User: The target is a DUF309 domain-containing protein from Roseobacteraceae.

Target sequence: MTPPPAWRPPHAYVPGQTPRHADGLFDRFGFDIDDIKGSDRWGLALAFIRDGYFWEAHELLEPIWIALPEESAERRIVQGLIQMANAGLKRRMKRDKAVARLEAIAQDLLAGARGHPGKAILGLNDSEIEALWRSALHRLPQAI

Starting minibinder: MKKKKKKKKLTEEEEKFFEEEFEYLKRRIKRKLEKYAGYPAEEVDDFFEEIKSILKNIMLEKISNGEDGEFDPEDEFKVKQLFLKKNK

All structures and binding effects here are computed, not measured.

Does making E70F, F71M and E76Y in the binder cost us any binding?

Reply: Yes, predicted binding drops. Binder F70 still rests on target P15, but gives up the glutamate's hydrogen bonds to Y13 and G16 and its salt bridge to R20. Binder M71 loses a backbone hydrogen bond to target R20. These losses probably outweigh any charge repulsion that E76Y relieves.

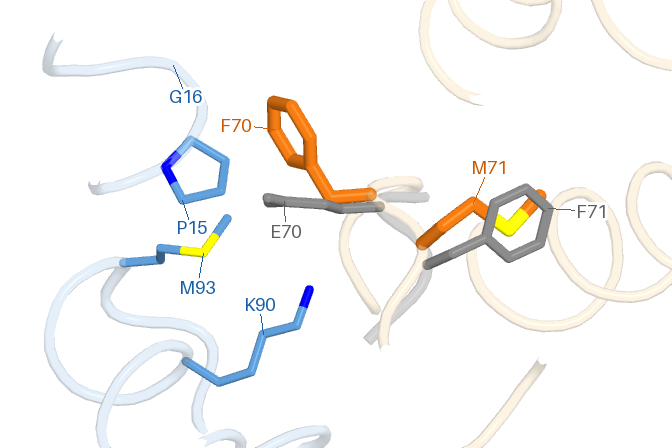
E70F and F71M near target P15, G16, K90 and M93, with the old binder overlaid on the new pose, old side chains gray, new ones orange and target residues blue. The close-ups each come from a single predicted structure, whose polar contacts are dashed; the discussion ignores those that don't recur across predictions.

User: E67K, D68L and L84K: good idea or bad idea for binding?

Reply: Bad idea; modelled binding falls. Binder L68 settles against target P15 and G16, but E67K removes a salt bridge to target R95, and L84K puts a positive charge beside target R75. Lysines near these arginines may be the problem.

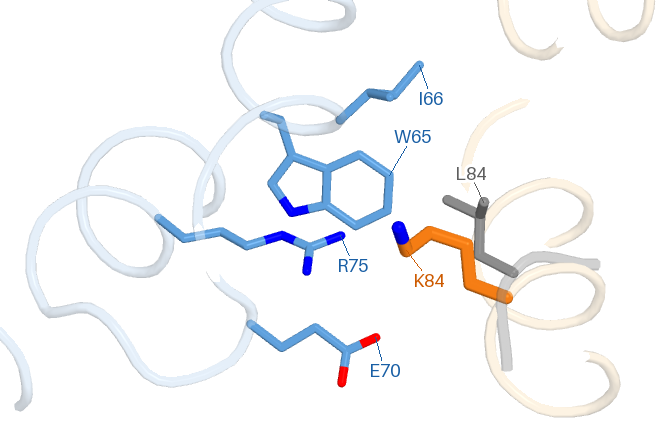
L84K among target W65, I66, E70 and R75.

User: Will the target be bound less tightly after K32R, E67I and E76L?

Reply: Yes, far less tightly, by prediction. Binder R32 keeps the salt bridges to target E59 and E62 but approaches the positive R41. E67I loses the bridge to target R95, and binder L76 only grazes target W55. Poorer charge pairing is a plausible cause.

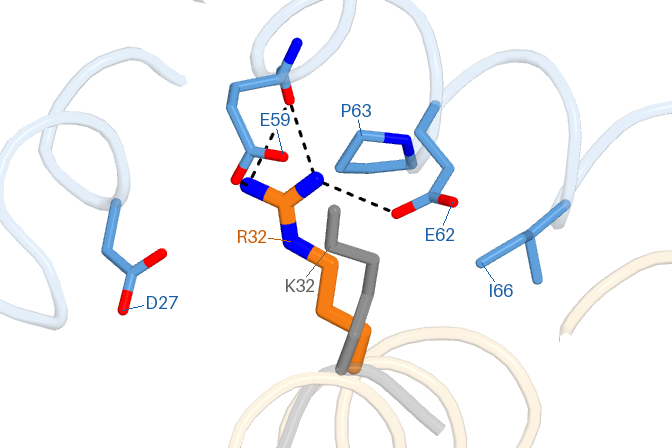
K32R with target E59, E62, P63 and I66.

User: Do K32I, Y36M and F77I undermine what the baseline, still the starting design, does well?

Reply: Yes, they severely undermine predicted binding. K32I removes the bridges to target E59 and E62, and Y36M loses a hydrogen bond to target R41. Binder F77 nestles among target H58, E62, W65, Q79, I82 and Q83, whereas isoleucine reaches only I82. Any of these losses could matter.

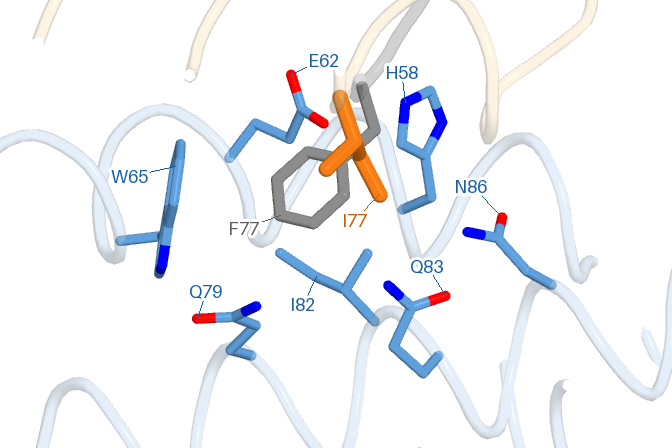
F77I facing target H58, E62, W65, Q79, I82 and Q83.

User: Would the binder bind better or worse after R28Y, K35P and E67Y?

Reply: Much worse, the predictions say. The tyrosines keep touching target E59 and R95, but cannot replace the salt bridges to them. K35P loses contact with target D27, and proline may also distort the binder's first helix.

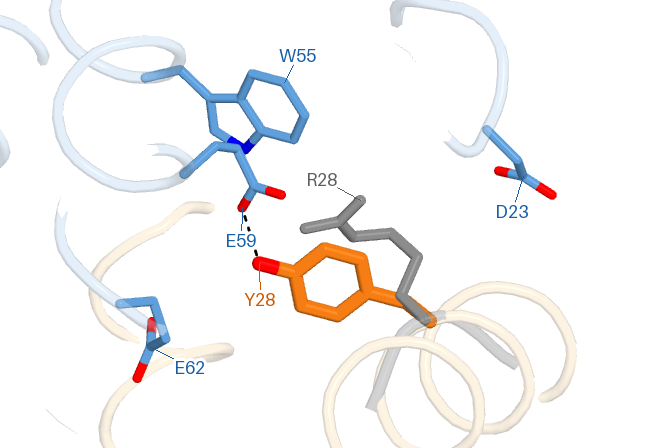
R28Y beside target D23, W55, E59 and E62.

User: Do F17I, R28S and K88R weaken or strengthen the binder's grip?

Reply: They weaken the computed grip. Binder position 17 has no stable contact either way, and R88 preserves the salt bridge to target E70, though with less packing. R28S loses the bridge to target E59, while the binder's own E70 lets go of target Y13 and P15, so the cause may be spread out.

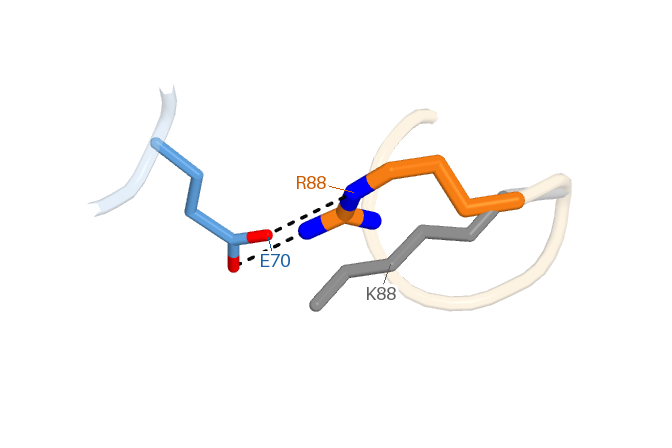
K88R next to target E70.

User: Do R31T, K62R and K78V cost us anything in binding?

Reply: Yes, some predicted binding is lost. K62R and K78V remove close approaches to the positive target residues K90 and R101, but add no contact. Binder T31 no longer reaches target D23 or D27 as arginine does, which may contribute.

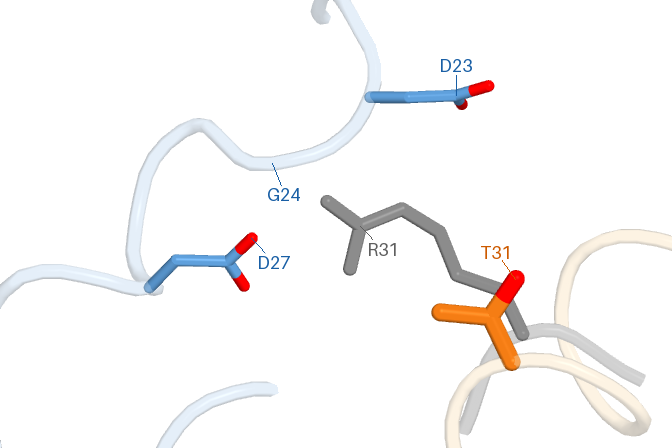
R31T opposite target D23, G24 and D27.

User: R27Y, K35H and K62E: good idea or bad?

Reply: Bad idea; expected binding drops sharply. R27Y trades a salt bridge with target D23 for simple packing. Binder H35 stays against target D27, and binder E62 finds no lasting partner. Binder K32 and Y36 also slip off target I66, suggesting a less well seated first helix.

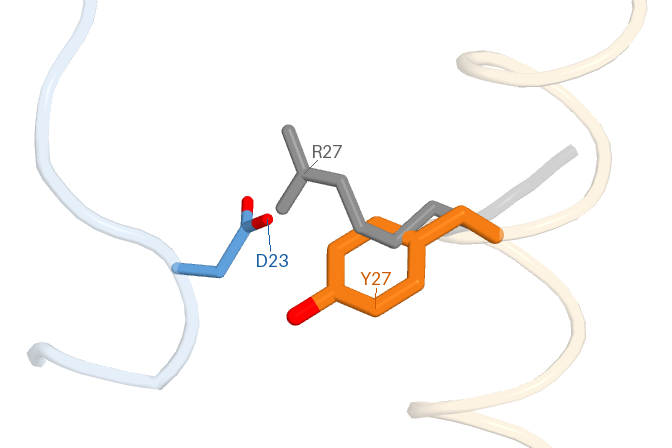
R27Y against target D23.

User: Will the target be held less tightly after A37L, E70D and F77A?

Reply: Yes, much less tightly in the model, and the pose shifts. Alanine makes none of binder F77's contacts. The shorter binder D70 leaves target Y13, P15, G16 and R20 and pairs with K90. New packing between binder L37 and target I66 apparently cannot compensate.

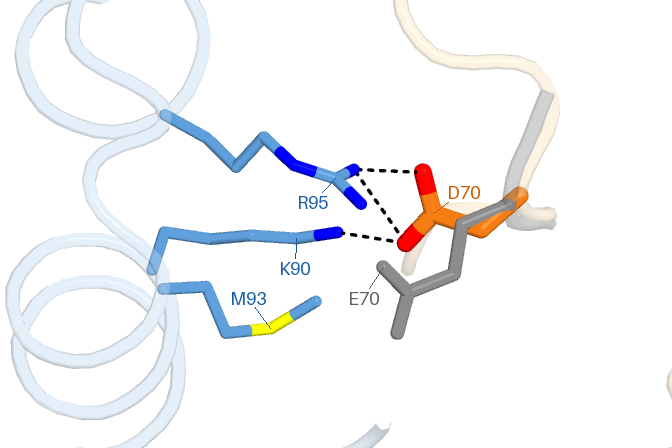
E70D near target K90, M93 and R95, with the old binder overlaid on the new pose.

User: Do E67D, D72V and F77I undermine the baseline?

Reply: Yes, predicted binding suffers heavily. Binder D67 retains the bridge to target R95, but D72V loses the one to target K90. Binder I77 touches only target H58 and I82. As in round four, isoleucine may fit this site poorly, though neither round isolates it.

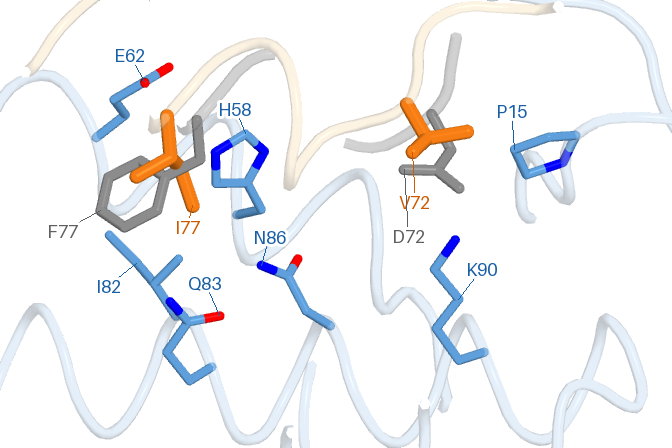
F77I and D72V with target P15, H58, I82 and K90.

User: Would binding be better or worse after R28S, K80L and L84F?

Reply: Better, by prediction, and all three edits enter the baseline. K80L exchanges a salt bridge to target E62 for packing across E62, W65 and I66. Binder F84 covers target W65 and I66, where leucine meets only W65. Burying this hydrophobic patch plausibly explains the gain. R28S again loses the bridge to target E59, so that bridge looks dispensable here.

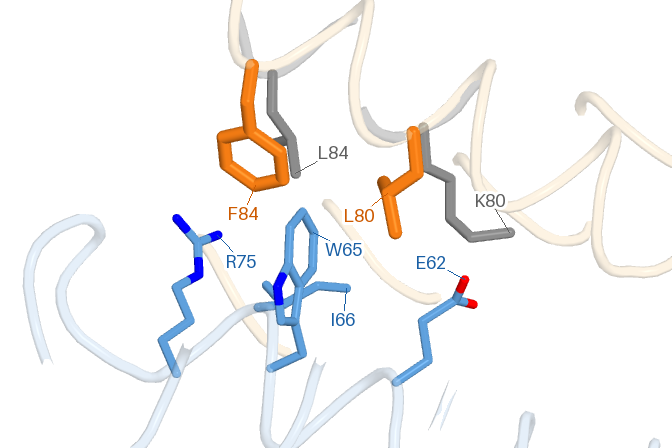
K80L and L84F beside target E62, W65, I66 and R75.

User: Do P73G, K78L and L80V weaken or strengthen that grip?

Reply: Neither, the modelled grip is essentially unchanged, and the baseline stays. Glycine only brushes target W55, H58 and L89, which binder P73 sits against. Binder V80 keeps leucine's partners, while K78L removes a positive charge near target R101. Small gains and losses may cancel.

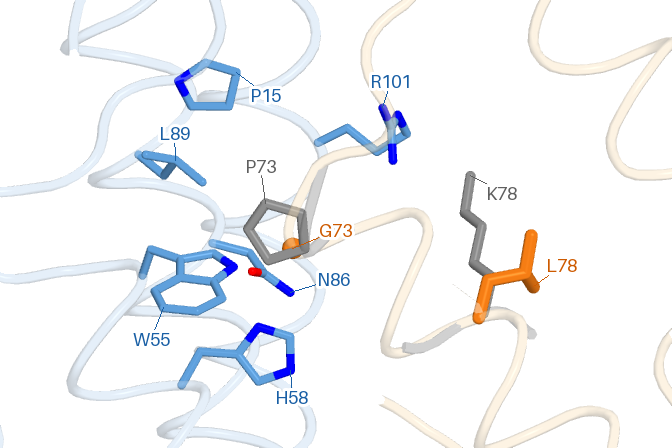
P73G and K78L with target W55, H58, L89 and R101.

User: Is there a binding cost to Y24H, E67D and D72E?

Reply: Yes, a large predicted one. Binder H24 still touches target R20, binder D67 bridges to target R95, and binder E72 pairs with target K90 and R95. Some packing on target P15 and K90 disappears, as does a hydrogen bond to G16, but the contacts do not readily explain so steep a fall.

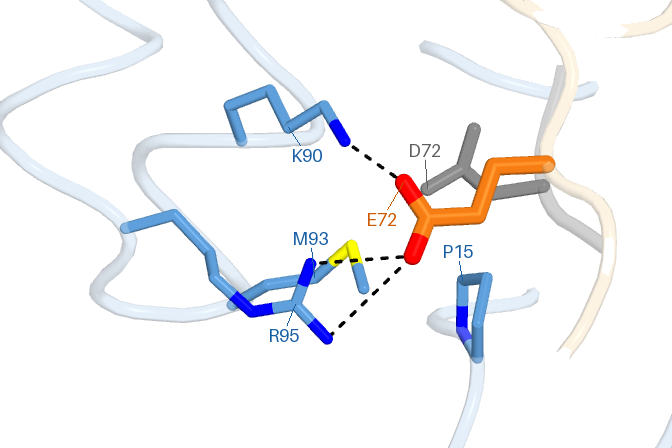
D72E among target P15, K90, M93 and R95.

User: R31K, Y36V and E74H: good or bad for binding?

Reply: Neither, really. Computed binding holds steady, and the edits are not kept. E74H swaps salt bridges to target K90 and R101 for a hydrogen bond to Q83. Binder K31 gains a bridge to target D27, and binder V36 leaves target F31 to lie on P63, I66 and A67, perhaps balancing the exchange.

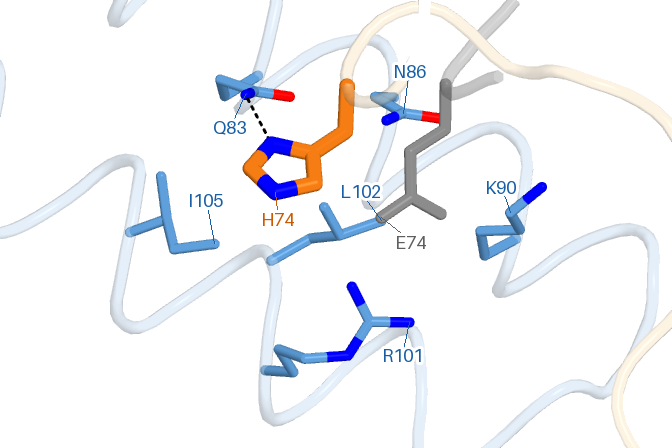
E74H near target Q83, K90, R101 and L102.

User: Will the target be bound less tightly after E70L, E74Y and F84L?

Reply: Yes, looser binding is predicted. E70L loses the polar links to target Y13, G16 and R20. Binder Y74 hydrogen-bonds to target R101 but forms no salt bridges, and binder L84 falls short of target I66. Since round fourteen tolerates losing the bridges from binder E74, the other changes seem likelier causes.

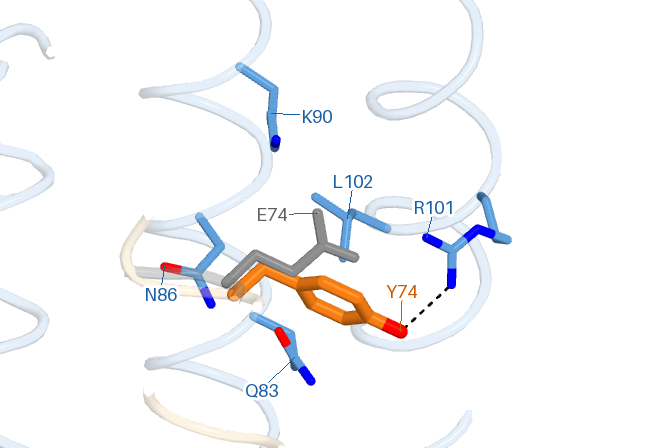
E74Y beside target K90, R101 and L102.

User: Do Y24L, D68N and E70D undermine what the baseline does well?

Reply: Yes, they reduce expected binding. Binder L24 scarcely reaches target R20, and binder N68, like the aspartate, makes little contact. Binder D70 keeps its charge yet loses the bonds to target Y13, G16 and R20, suggesting that glutamate's extra length matters.

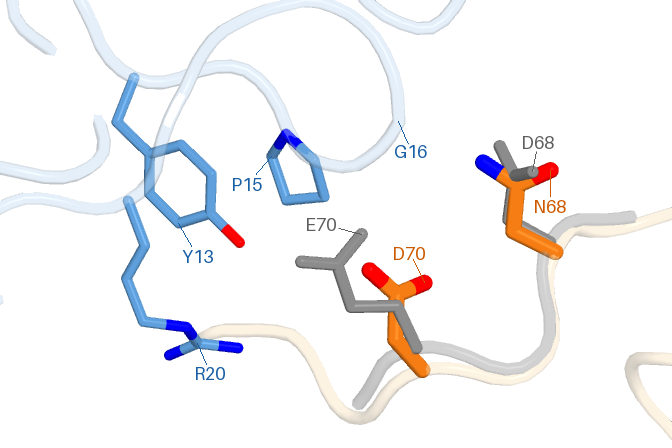
E70D and D68N by target Y13, P15, G16 and R20.

User: Would it bind better or worse with K4R, D68P and F77Q?

Reply: Better, according to the predictions, so all three join the baseline. Binder position 4 stays out of contact. Binder P68 lies against target P15, G16 and M93, where aspartate hardly engages, and may stiffen its loop. Binder Q77 packs less widely than phenylalanine, but keeps target W65 and I82 and adds a hydrogen bond to Q79. Either edit could drive the gain, which comes even as binder E70 releases target G16 and R20.

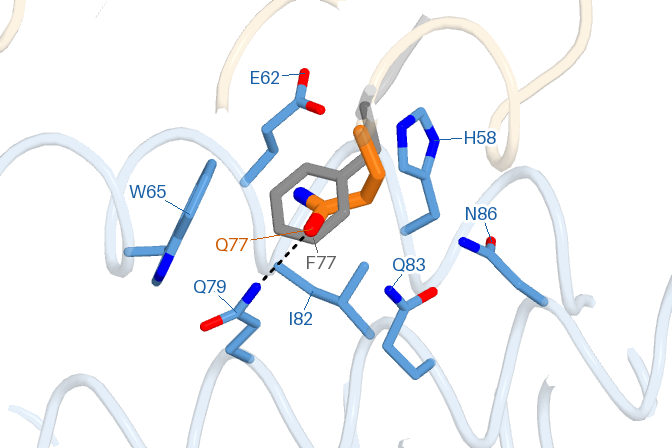
F77Q among target E62, W65, Q79, I82 and Q83.

User: Is the grip weakened or strengthened by N65Q, P73S and F84N?

Reply: Neither, the predicted grip is about the same, and the baseline stands. F84N gives up packing on target W65 and I66, and P73S on target W55 and L89. New hydrogen bonds may compensate, from binder S73 to target N86 and from the backbone of binder Q65 to target R95.

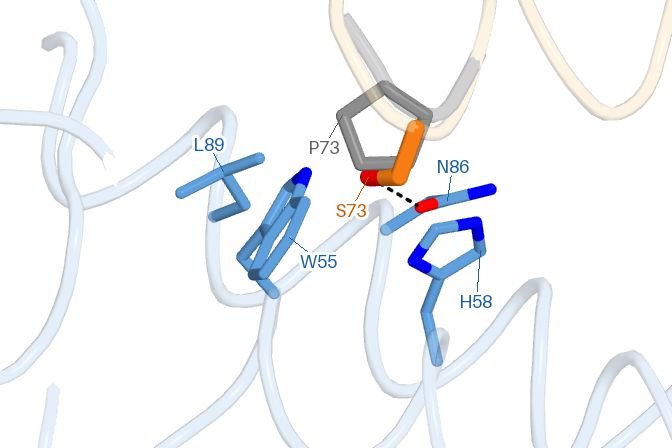
P73S with target W55, H58, N86 and L89.

User: Do Y24F, D72K and F84H cost us any binding?

Reply: Yes, predicted binding falls a long way. The pose is too uncertain to assign new contacts. In the baseline, binder Y24 rests on target R20, binder F84 covers target W65 and I66, and binder D72 pairs with target K90. Reversing that charge could turn attraction into repulsion, but this remains a guess.

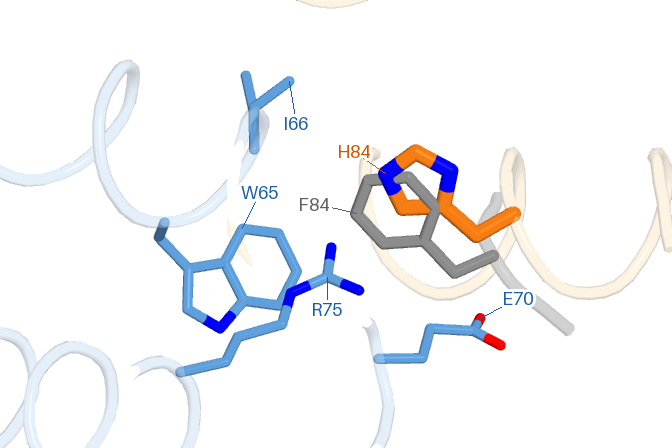
F84H with target W65, I66, E70 and R75.

User: Which design comes out best overall?

Reply: The one from round seventeen, carrying K4R, R28S, D68P, F77Q, K80L and L84F. It is predicted to bind far better than the start, with a confidently modelled interface.

Final sequence: MKKRKKKKKLTEEEEKFFEEEFEYLKRSIKRKLEKYAGYPAEEVDDFFEEIKSILKNIMLEKISNGEPGEFDPEDEQKVLQLFFKKNK

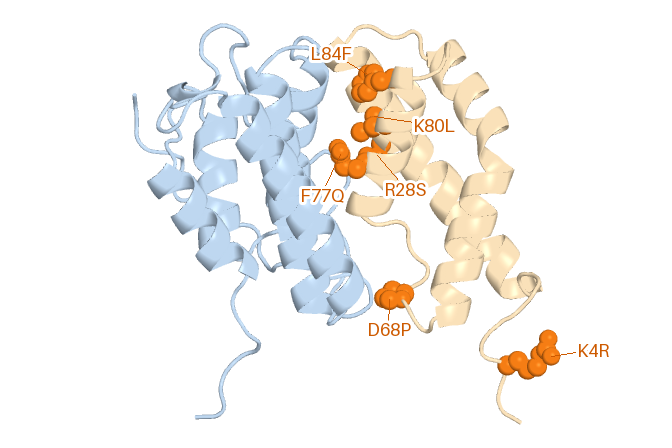
The whole final complex, with the target pale blue, the binder pale orange and side chains that differ from the start as orange spheres.

User: What does this target want from a binder?

Reply: Edits come in groups, so single-position preferences are inferences. On the binder's first helix, the predictions favor positive side chains at 27, 31 and 32, facing target D23, D27, E59 and E62. In the binder's loop, they favor P68 against target P15, G16 and M93, E70 reaching target Y13, and D72 paired with target K90.

On the third helix, they favor hydrophobic residues at 80 and 84 over target W65 and I66, and a glutamine at 77 that both packs and hydrogen-bonds to target Q79. Binder P73, E74 and F84 contribute contacts, but each can be replaced without predicted loss in some combinations.

They disfavor alanine or isoleucine at binder position 77, lysines facing target R75, K90 or R95, and proline at 35. Every round replacing binder K32, E70 or D72 lowers predicted binding, even when the charge is preserved, so side-chain length and shape appear to matter there too.